# Antibody substitutions against a PIN family toxin

The target is the PIN family toxin component of a Microgenomates group toxin-antitoxin system.

Target sequence: MEDNLPRIVIDTNVIISALVFGGNSKIIIEKLIKREFIAYTSPQLISELLEILLQKFNFSDEMIKKVEVQINSLSHVVYPTVEINIARDRDDNRVLEVAEESESSIIVTGDKDLLSLKVYKNIIIMNPKVFLEIIGN

Starting antibody Fv, with heavy (HC) and light (LC) chains each numbered sequentially: VH: EVQLVESGGGLVQPGGSLKLSCAASGFDDDSPLMNWVRQAPGKGLEWVARIISSYLLSDTYYADSVKDRFTISRDDSKNTAYLQMNNLKTEDTAVYYCARPDADTYAVFAYWGQGTLVTVSS VL: QTVVTQEPSLTVSPGGTVTLTCGSSTGAVTTRNSPNWVQQKPGQAPRGLIGSTSDRVSGTPARFSGSLLGGKAALTLSGVQPEDEAEYYCLLRYSGYWVFGGGTKLTVL

Computed backbone of the complex, before any changes:
């Protein structure tokens, strides 16, 4: 078998869960730090993440800068040029755009609306627990 | 059932020290984010300190009234937050509560403990 | 010194509607202040009701709703019940710290 790292997009809610709540999302970020898969993001997803951490979780401006630096160092940033308007929530469409632009095969999300799609084109949408089962062993 | 339990309160003289604990149990997660809030007898609520202790980042923040005298910390293995209180003053007399966020809604002050009383008197 | 201001007391009849407000000395309240609302009944620990302006904590009755209104955070109780008699605190976020309002004592008569 060729050693082929999965190419994925991690939804903002998974990163927030990892930072603020732990659980399976925490394990996914640990595996990203160990480079067990390749993660893609965009300026829009980063901005959404940082806004939530600042406004809902009272992260200091200094901490927001640290999170921004770390996410940029752990992820490949893409700049989608095509708008997708399939999901009801605008922010869910931003996740689909990144996955299509990056040619990622997997989206990891806790969002029920995205999960209800199951598959978008060739992109499989799964929750953190299922993702860990696929890559962890 | 979810629960937060504060402990370590008591009677102490001005200039003394106490260490408070906040143990979380029954939650589906081990949230690294915890706030301390106090309530002086017959008064309103006052925010004291916040810790977030994640493997990516660690950050603490304090109210000006307690800065340099109080230190917040966390032991991840025990799912317990601490508030070390040094150089206590009579105005620090209060019930001390811990509060944590709701994972479903991101409300930061969703769940509260029953509090522990700190009395600072000469 | 940043001050968060609430009505000291309000009265409402059972089944009525009341709106509690939460103002900031620094200017208009926005979502960036992440308004939270907390209920405290006499002799009890506080409990969270609302976070992030309008998000009900799990278990908060639907008669409680949060919003921004006229440059303030607002907590609206529709169809007030006798058990809603309590003190209600708002708290606002400022650059890494939180400030509580003085609390509103709600009387249900």
């Amino acid at each position: 078998m060729e050693d082929n790292l999965p190419r994925i997009v991690i939804d903002t809610n998974v990163i927030i869960s990892a930072l603020v709540f732990g659980g399976n999302s925490k394990i996914i970020i640990e595996k990203l730090i160990k480079r067990e898969f390749i993660a893609y993001t965009s300026p829009q997803l980063i901005s959404e993440l940082l806004e939530i951490l600042l406004q809902k979780f009272n992260f200091s401006d200094e901490m927001i800068k640290k999170v921004e630096v770390q996410i940029n160092s752990l992820s490949h940033v893409v700049y989608p040029t095509v708008e997708i308007n399939i999901a009801r929530d605008r922010d869910d469409n931003r996740v689909l755009e990144v996955a299509e632009e990056s040619e990622s095969s997997i989206i990891v999300t806790g969002d029920k609306d995205l999960l209800s799609l199951k598959v978008y084109k060739n992109i499989i949408i799964m929750n953190p627990k299922v993702f860990l089962e696929i890559i962890g062993n | 059932e979810v629960q937060l339990v504060e402990s370590g309160g008591g009677l102490v003289q001005p200039g003394g020290s106490l260490k408070l604990s906040c143990a979380a149990s029954g939650f589906d997660d081990d949230s690294p984010l915890m706030n301390w809030v106090r309530q002086a007898p017959g008064k309103g609520l006052e925010w004291v300190a916040r810790i977030i202790s994640s493997y990516l980042l660690s950050d603490t923040y304090y109210a000006d009234s307690v800065k340099d005298r109080f230190t917040i910390s966390r032991d991840d293995s025990k799912n317990t937050a601490y508030l070390q209180m040094n150089n206590l003053k009579t105005e620090d007399t209060a019930v001390y509560y811990c509060a944590r966020p709701d994972a479903d809604t991101y409300a930061v002050f969703a769940y509260w403990g029953q509090g522990t009383l700190v009395t600072v008197s000469s | 010194q940043t001050v968060v201001t609430q009505e000291p007391s309000l009265t409402v009849s059972p089944g009525g509607t009341v709106t509690l407000t939460c103002g900031s000395s620094t200017g208009a309240v926005t979502t960036r202040n992440s308004p939270n609302w907390v209920q405290q009944k006499p002799g009890q620990a506080p409990r969270g009701l609302i976070g992030s302006t309008s998000d009900r904590v799990s278990g908060t009755p639907a008669r409680f709703s949060g919003s921004l209104l006229g440059g303030k955070a607002a907590l609206t109780l529709s169809g007030v019940q006798p058990e809603d008699e309590a003190e209600y605190y708002c708290l606002l976020r400022y650059s890494g710290y939180w400030v509580f309002g003085g609390g509103t004592k709600l009387t249900v008569l």

Every structure and change in binding here is a computed prediction, not a measurement.

## Threonine in place of HC Ile52

Problem: What does a smaller, polar side chain do here in CDR-H2?

Solution: It is computed to be unfavorable, so the starting design remains the reference. Isoleucine rests against target Val20 and Phe59, whereas the mutant cannot be placed reliably. Threonine probably suits this greasy patch poorly.

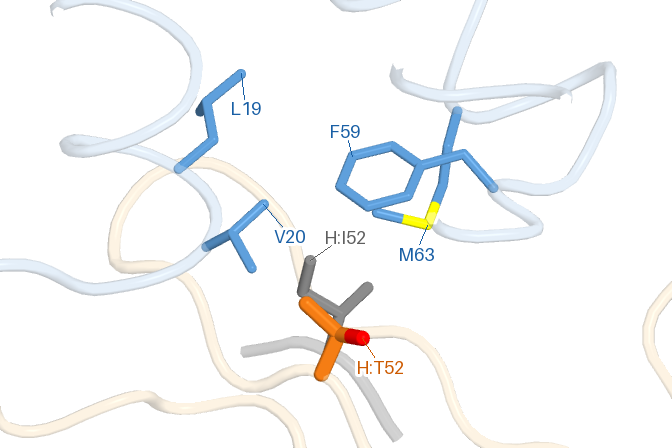
Threonine (orange) in place of HC Ile52 (gray), with target Val20 and Phe59 (blue). Here and below, any dashes link polar atoms that lie close in one sampled model; the text follows the consensus of the predictions, so the two can differ.

## Methionine in place of HC Ala103, phenylalanine in place of LC Thr31

Problem: How does extra bulk fare in CDR-H3 and CDR-L1?

Solution: The pair is computed to be unfavorable and is dropped. HC Ala103 lies against target Phe21, and LC Thr31 grazes target Gln55. The mutant's position is uncertain; either substitution might cause crowding.

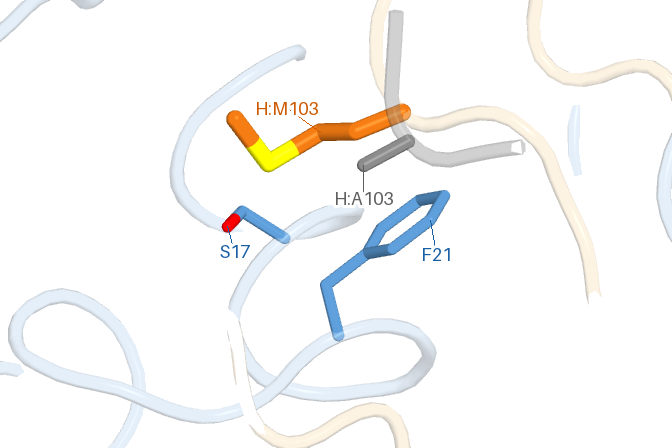
Methionine in place of HC Ala103, with target Ser17 and Phe21.

## Leucine in place of HC Ile52

Problem: Does branching matter at this CDR-H2 position?

Solution: The change is computed to be neutral, and isoleucine stays. Leucine keeps target Phe59 but loses Val20, while HC Leu56 leaves target Gln70. Given the threonine result, hydrophobic bulk seems more important than exact shape.

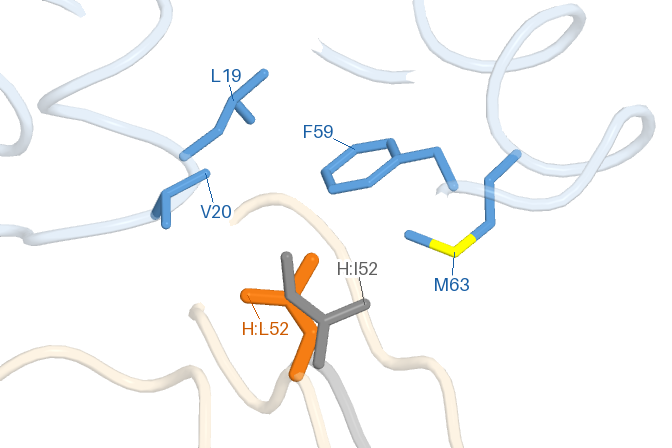
Leucine in place of HC Ile52, with target Val20 and Phe59.

## Methionine in place of HC Ser31, isoleucine in place of HC Tyr55

Problem: What if CDR-H1 and CDR-H2 each lose a hydroxyl?

Solution: Computed to be favorable, this mutant becomes the reference. HC Ile55 keeps tyrosine's contacts with target Lys26, Glu30 and Ile33 and adds Ile29, plausibly a good aliphatic match. HC Met31 gives up serine's hydrogen bond to the target Val20 backbone and only brushes Phe21. Nearby, HC Asp30 gains a hydrogen bond to target Gly23 and a salt bridge with Lys26. Neither substitution can be credited alone.

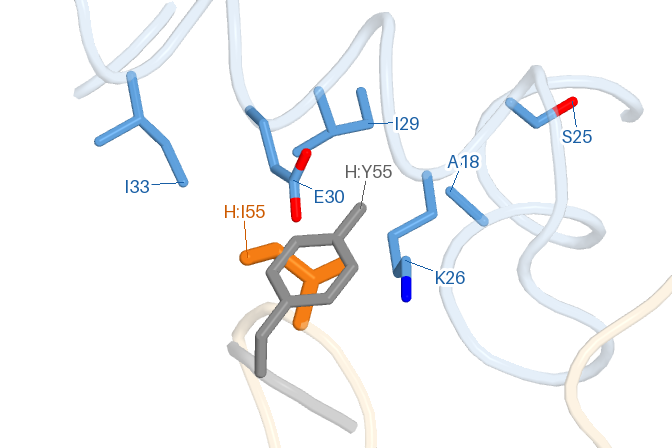
Isoleucine in place of HC Tyr55, with target Lys26, Ile29, Glu30 and Ile33.

## Arginine in place of HC Leu56, asparagine in place of HC Leu57

Problem: How does CDR-H2 respond to two polar residues?

Solution: The result is computed to be strongly unfavorable, so both leucines stay. HC Leu56 contacts target Leu19, Ile29 and Gln70, and HC Leu57 contacts target Phe59, Met63 and Lys66. No dependable arrangement emerges for the mutant, perhaps because burying polar groups against mostly nonpolar surface is costly.

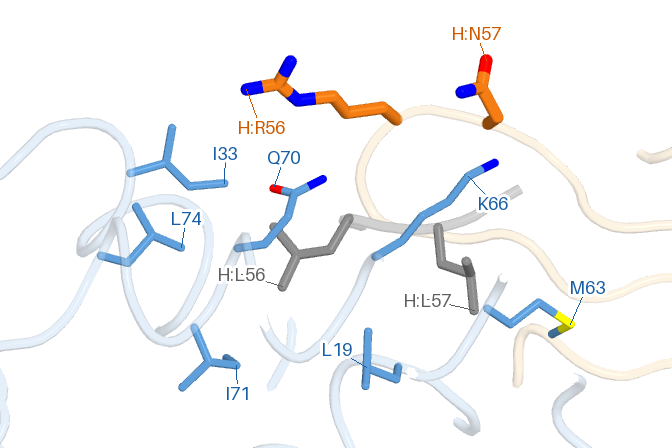
Arginine and asparagine in place of HC Leu56 and Leu57, overlaid on the reference pose, with target Leu19, Met63 and Gln70.

## Leucine in place of HC Pro32

Problem: What follows when CDR-H1 loses its proline?

Solution: The substitution is computed to be favorable and is carried forward. Leucine keeps proline's contacts with target Val20 and Phe21, adds Gly22, and forms a backbone-to-backbone hydrogen bond with Val20. Proline has no amide hydrogen to donate, which may explain the gain.

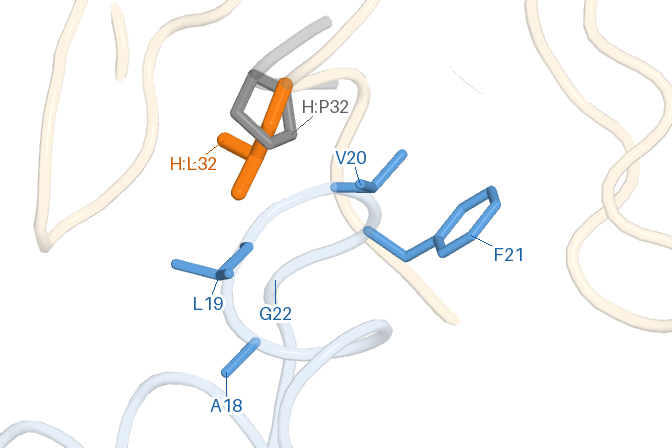
Leucine in place of HC Pro32, with target Val20, Phe21 and Gly22.

## Proline in place of HC Ala103

Problem: Does a rigid residue in CDR-H3 make a difference?

Solution: Its computed effect is negligible, and alanine remains. Both residues meet target Phe21, although HC Pro101 loses target Phe57 in the mutant. The ring apparently adds little.

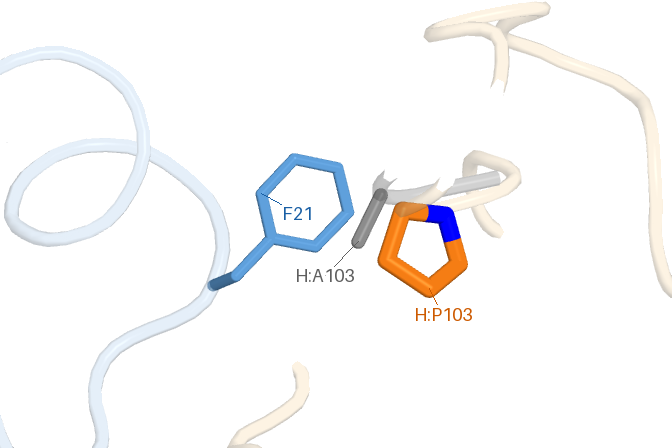
Proline in place of HC Ala103, with target Phe21.

## Isoleucine in place of HC Leu33

Problem: What happens when this CDR-H1 side chain branches nearer the backbone?

Solution: This is computed to be unfavorable, so leucine is retained. Leucine spans target Val20 and Phe57, while isoleucine reaches only Val20. A new hydrogen bond from HC Ser54 to the target Leu19 backbone seemingly fails to compensate.

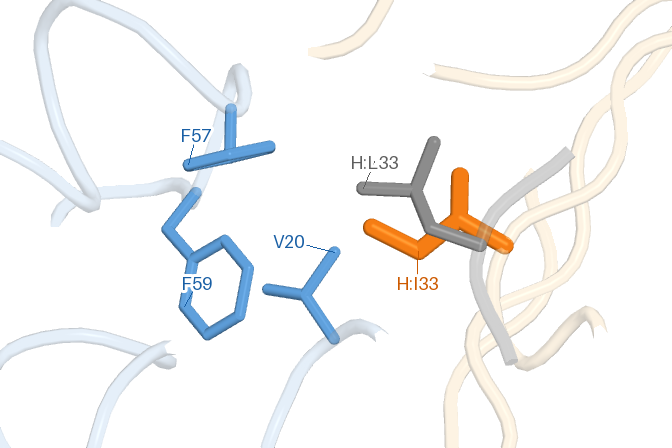
Isoleucine in place of HC Leu33, with target Val20, Phe57 and Phe59.

## Serine in place of HC Met31, asparagine in place of LC Ser95

Problem: What comes of restoring serine in CDR-H1 while adding an amide to CDR-L3?

Solution: Together they are computed to be favorable, giving a new reference. HC Met31 has no lasting contact, whereas serine skims target Val20 and Phe21. LC Asn95 extends a faint touch on target Asn58 through to Asp61, and the LC Tyr97 backbone gains a hydrogen bond to target Asn58. A better polar fit may contribute, but the two effects cannot be separated.

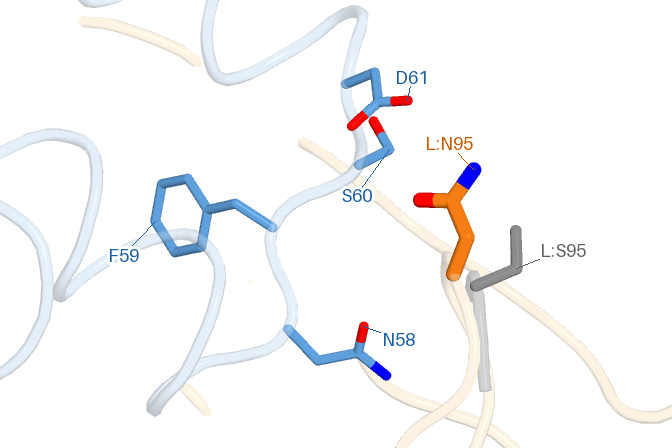
Asparagine in place of LC Ser95, with target Asn58, Phe59, Ser60 and Asp61.

## Tryptophan in place of HC Leu32, phenylalanine in place of HC Ser54

Problem: How do large aromatics fare in CDR-H1 and CDR-H2?

Solution: They are computed to be strongly unfavorable and are discarded. In the reference, HC Leu32 contacts and hydrogen-bonds to target Val20, and HC Ser54 sits against target Leu19. The mutant has no trustworthy placement; one or both rings may lack room.

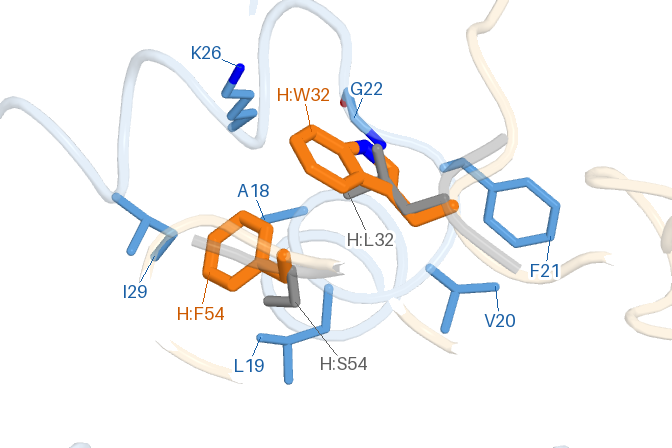
Tryptophan and phenylalanine in place of HC Leu32 and Ser54, with target Leu19, Val20 and Lys26.

## Leucine in place of HC Ser31, valine in place of HC Tyr106

Problem: What do aliphatic residues bring to these CDR-H1 and CDR-H3 sites?

Solution: The mutant is computed to be highly unfavorable, and the reference stands. HC Tyr106 touches target Ile16, Phe21, Ile52, Lys56 and Phe57; valine keeps only Lys56 and Phe57. HC Leu31 finds no steady partner, and the backbone hydrogen bonds of HC Leu32 and LC Tyr97 disappear. Losing the ring is a plausible cause, though it is not tested alone.

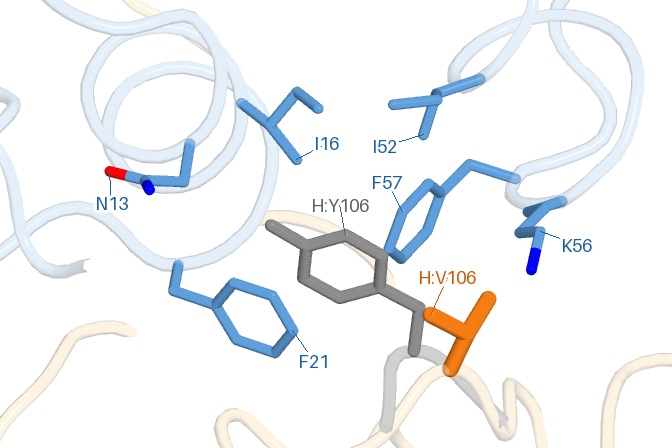
Valine in place of HC Tyr106, with target Ile16, Phe21, Ile52, Lys56 and Phe57.

## Glycine in place of LC Arg93

Problem: What does removing this CDR-L3 side chain do?

Solution: Removal is computed to be favorable, and glycine joins the reference. Arginine contacts target Leu54, Gln55 and Asn58, hydrogen-bonding to Leu54 and Asn58; glycine hardly reaches Asn58. These losses do not explain the gain. The interface may resettle, since HC Arg50 now hydrogen-bonds to the target Phe57 backbone, and HC Tyr61 to target Ser60.

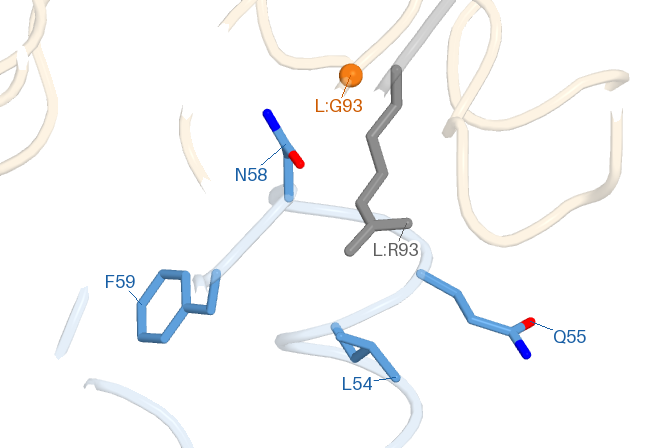
Glycine in place of LC Arg93, with target Leu54, Gln55 and Asn58.

## Histidine in place of HC Leu32

Problem: How does a polar ring compare at this CDR-H1 site?

Solution: The two are computed to be about equal, so leucine stays. Histidine preserves the contacts with target Val20 and Gly22 and the backbone hydrogen bond, suggesting that the backbone matters most here.

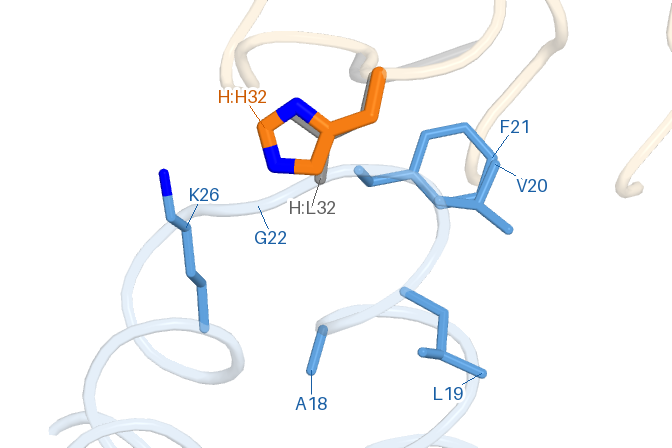
Histidine in place of HC Leu32, with target Val20 and Gly22.

## Phenylalanine in place of HC Leu33

Problem: And an aromatic at the neighboring CDR-H1 position?

Solution: It is computed to be neutral and is not adopted. Leucine now contacts only target Val20, and phenylalanine adds Phe59. HC Leu57 also gains packing, but HC Arg50 and Tyr61 lose their hydrogen bonds to the target, possibly cancelling the benefit.

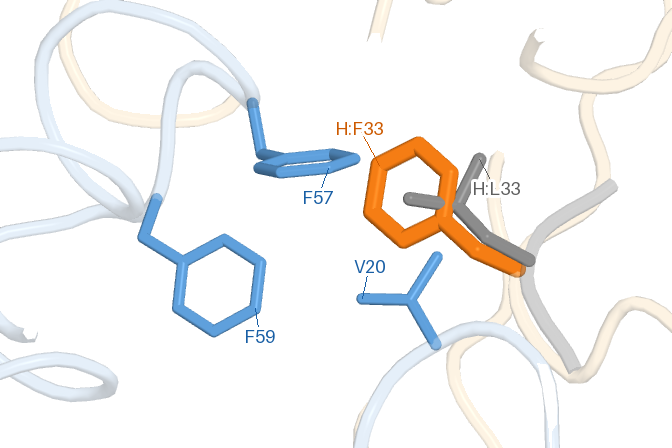
Phenylalanine in place of HC Leu33, with target Val20, Phe57 and Phe59.

## What the target wants

The best design carries HC Leu32, HC Ile55, LC Gly93 and LC Asn95. It is computed to be far more favorable than the start, with a confidently predicted interface.

Its sequence: VH: EVQLVESGGGLVQPGGSLKLSCAASGFDDDSLLMNWVRQAPGKGLEWVARIISSILLSDTYYADSVKDRFTISRDDSKNTAYLQMNNLKTEDTAVYYCARPDADTYAVFAYWGQGTLVTVSS VL: QTVVTQEPSLTVSPGGTVTLTCGSSTGAVTTRNSPNWVQQKPGQAPRGLIGSTSDRVSGTPARFSGSLLGGKAALTLSGVQPEDEAEYYCLLGYNGYWVFGGGTKLTVL

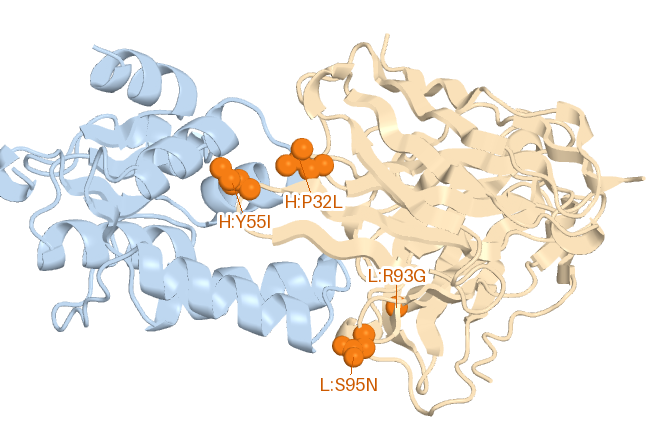
The final complex, with the target pale blue, the binder pale orange and side chains that differ from the start as orange spheres.

The predictions favor aliphatic residues at HC 52, 55, 56 and 57, facing target Leu19, Ile29, Ile33, Phe59 and Met63, and tyrosine at HC 106, spanning target Phe21 and Phe57. They prefer a residue at HC 32 whose backbone can bond to target Val20, and leucine or phenylalanine at HC 33. Around target Asn58, they favor glycine at LC 93 and polar contacts from CDR-L3.

They disfavor threonine at HC 52 and isoleucine at HC 33. Judging only from paired substitutions, they also argue against polar residues at HC 56 and 57, shrinking HC Tyr106, and large side chains at HC 32 with HC 54, or at HC 103 with LC 31.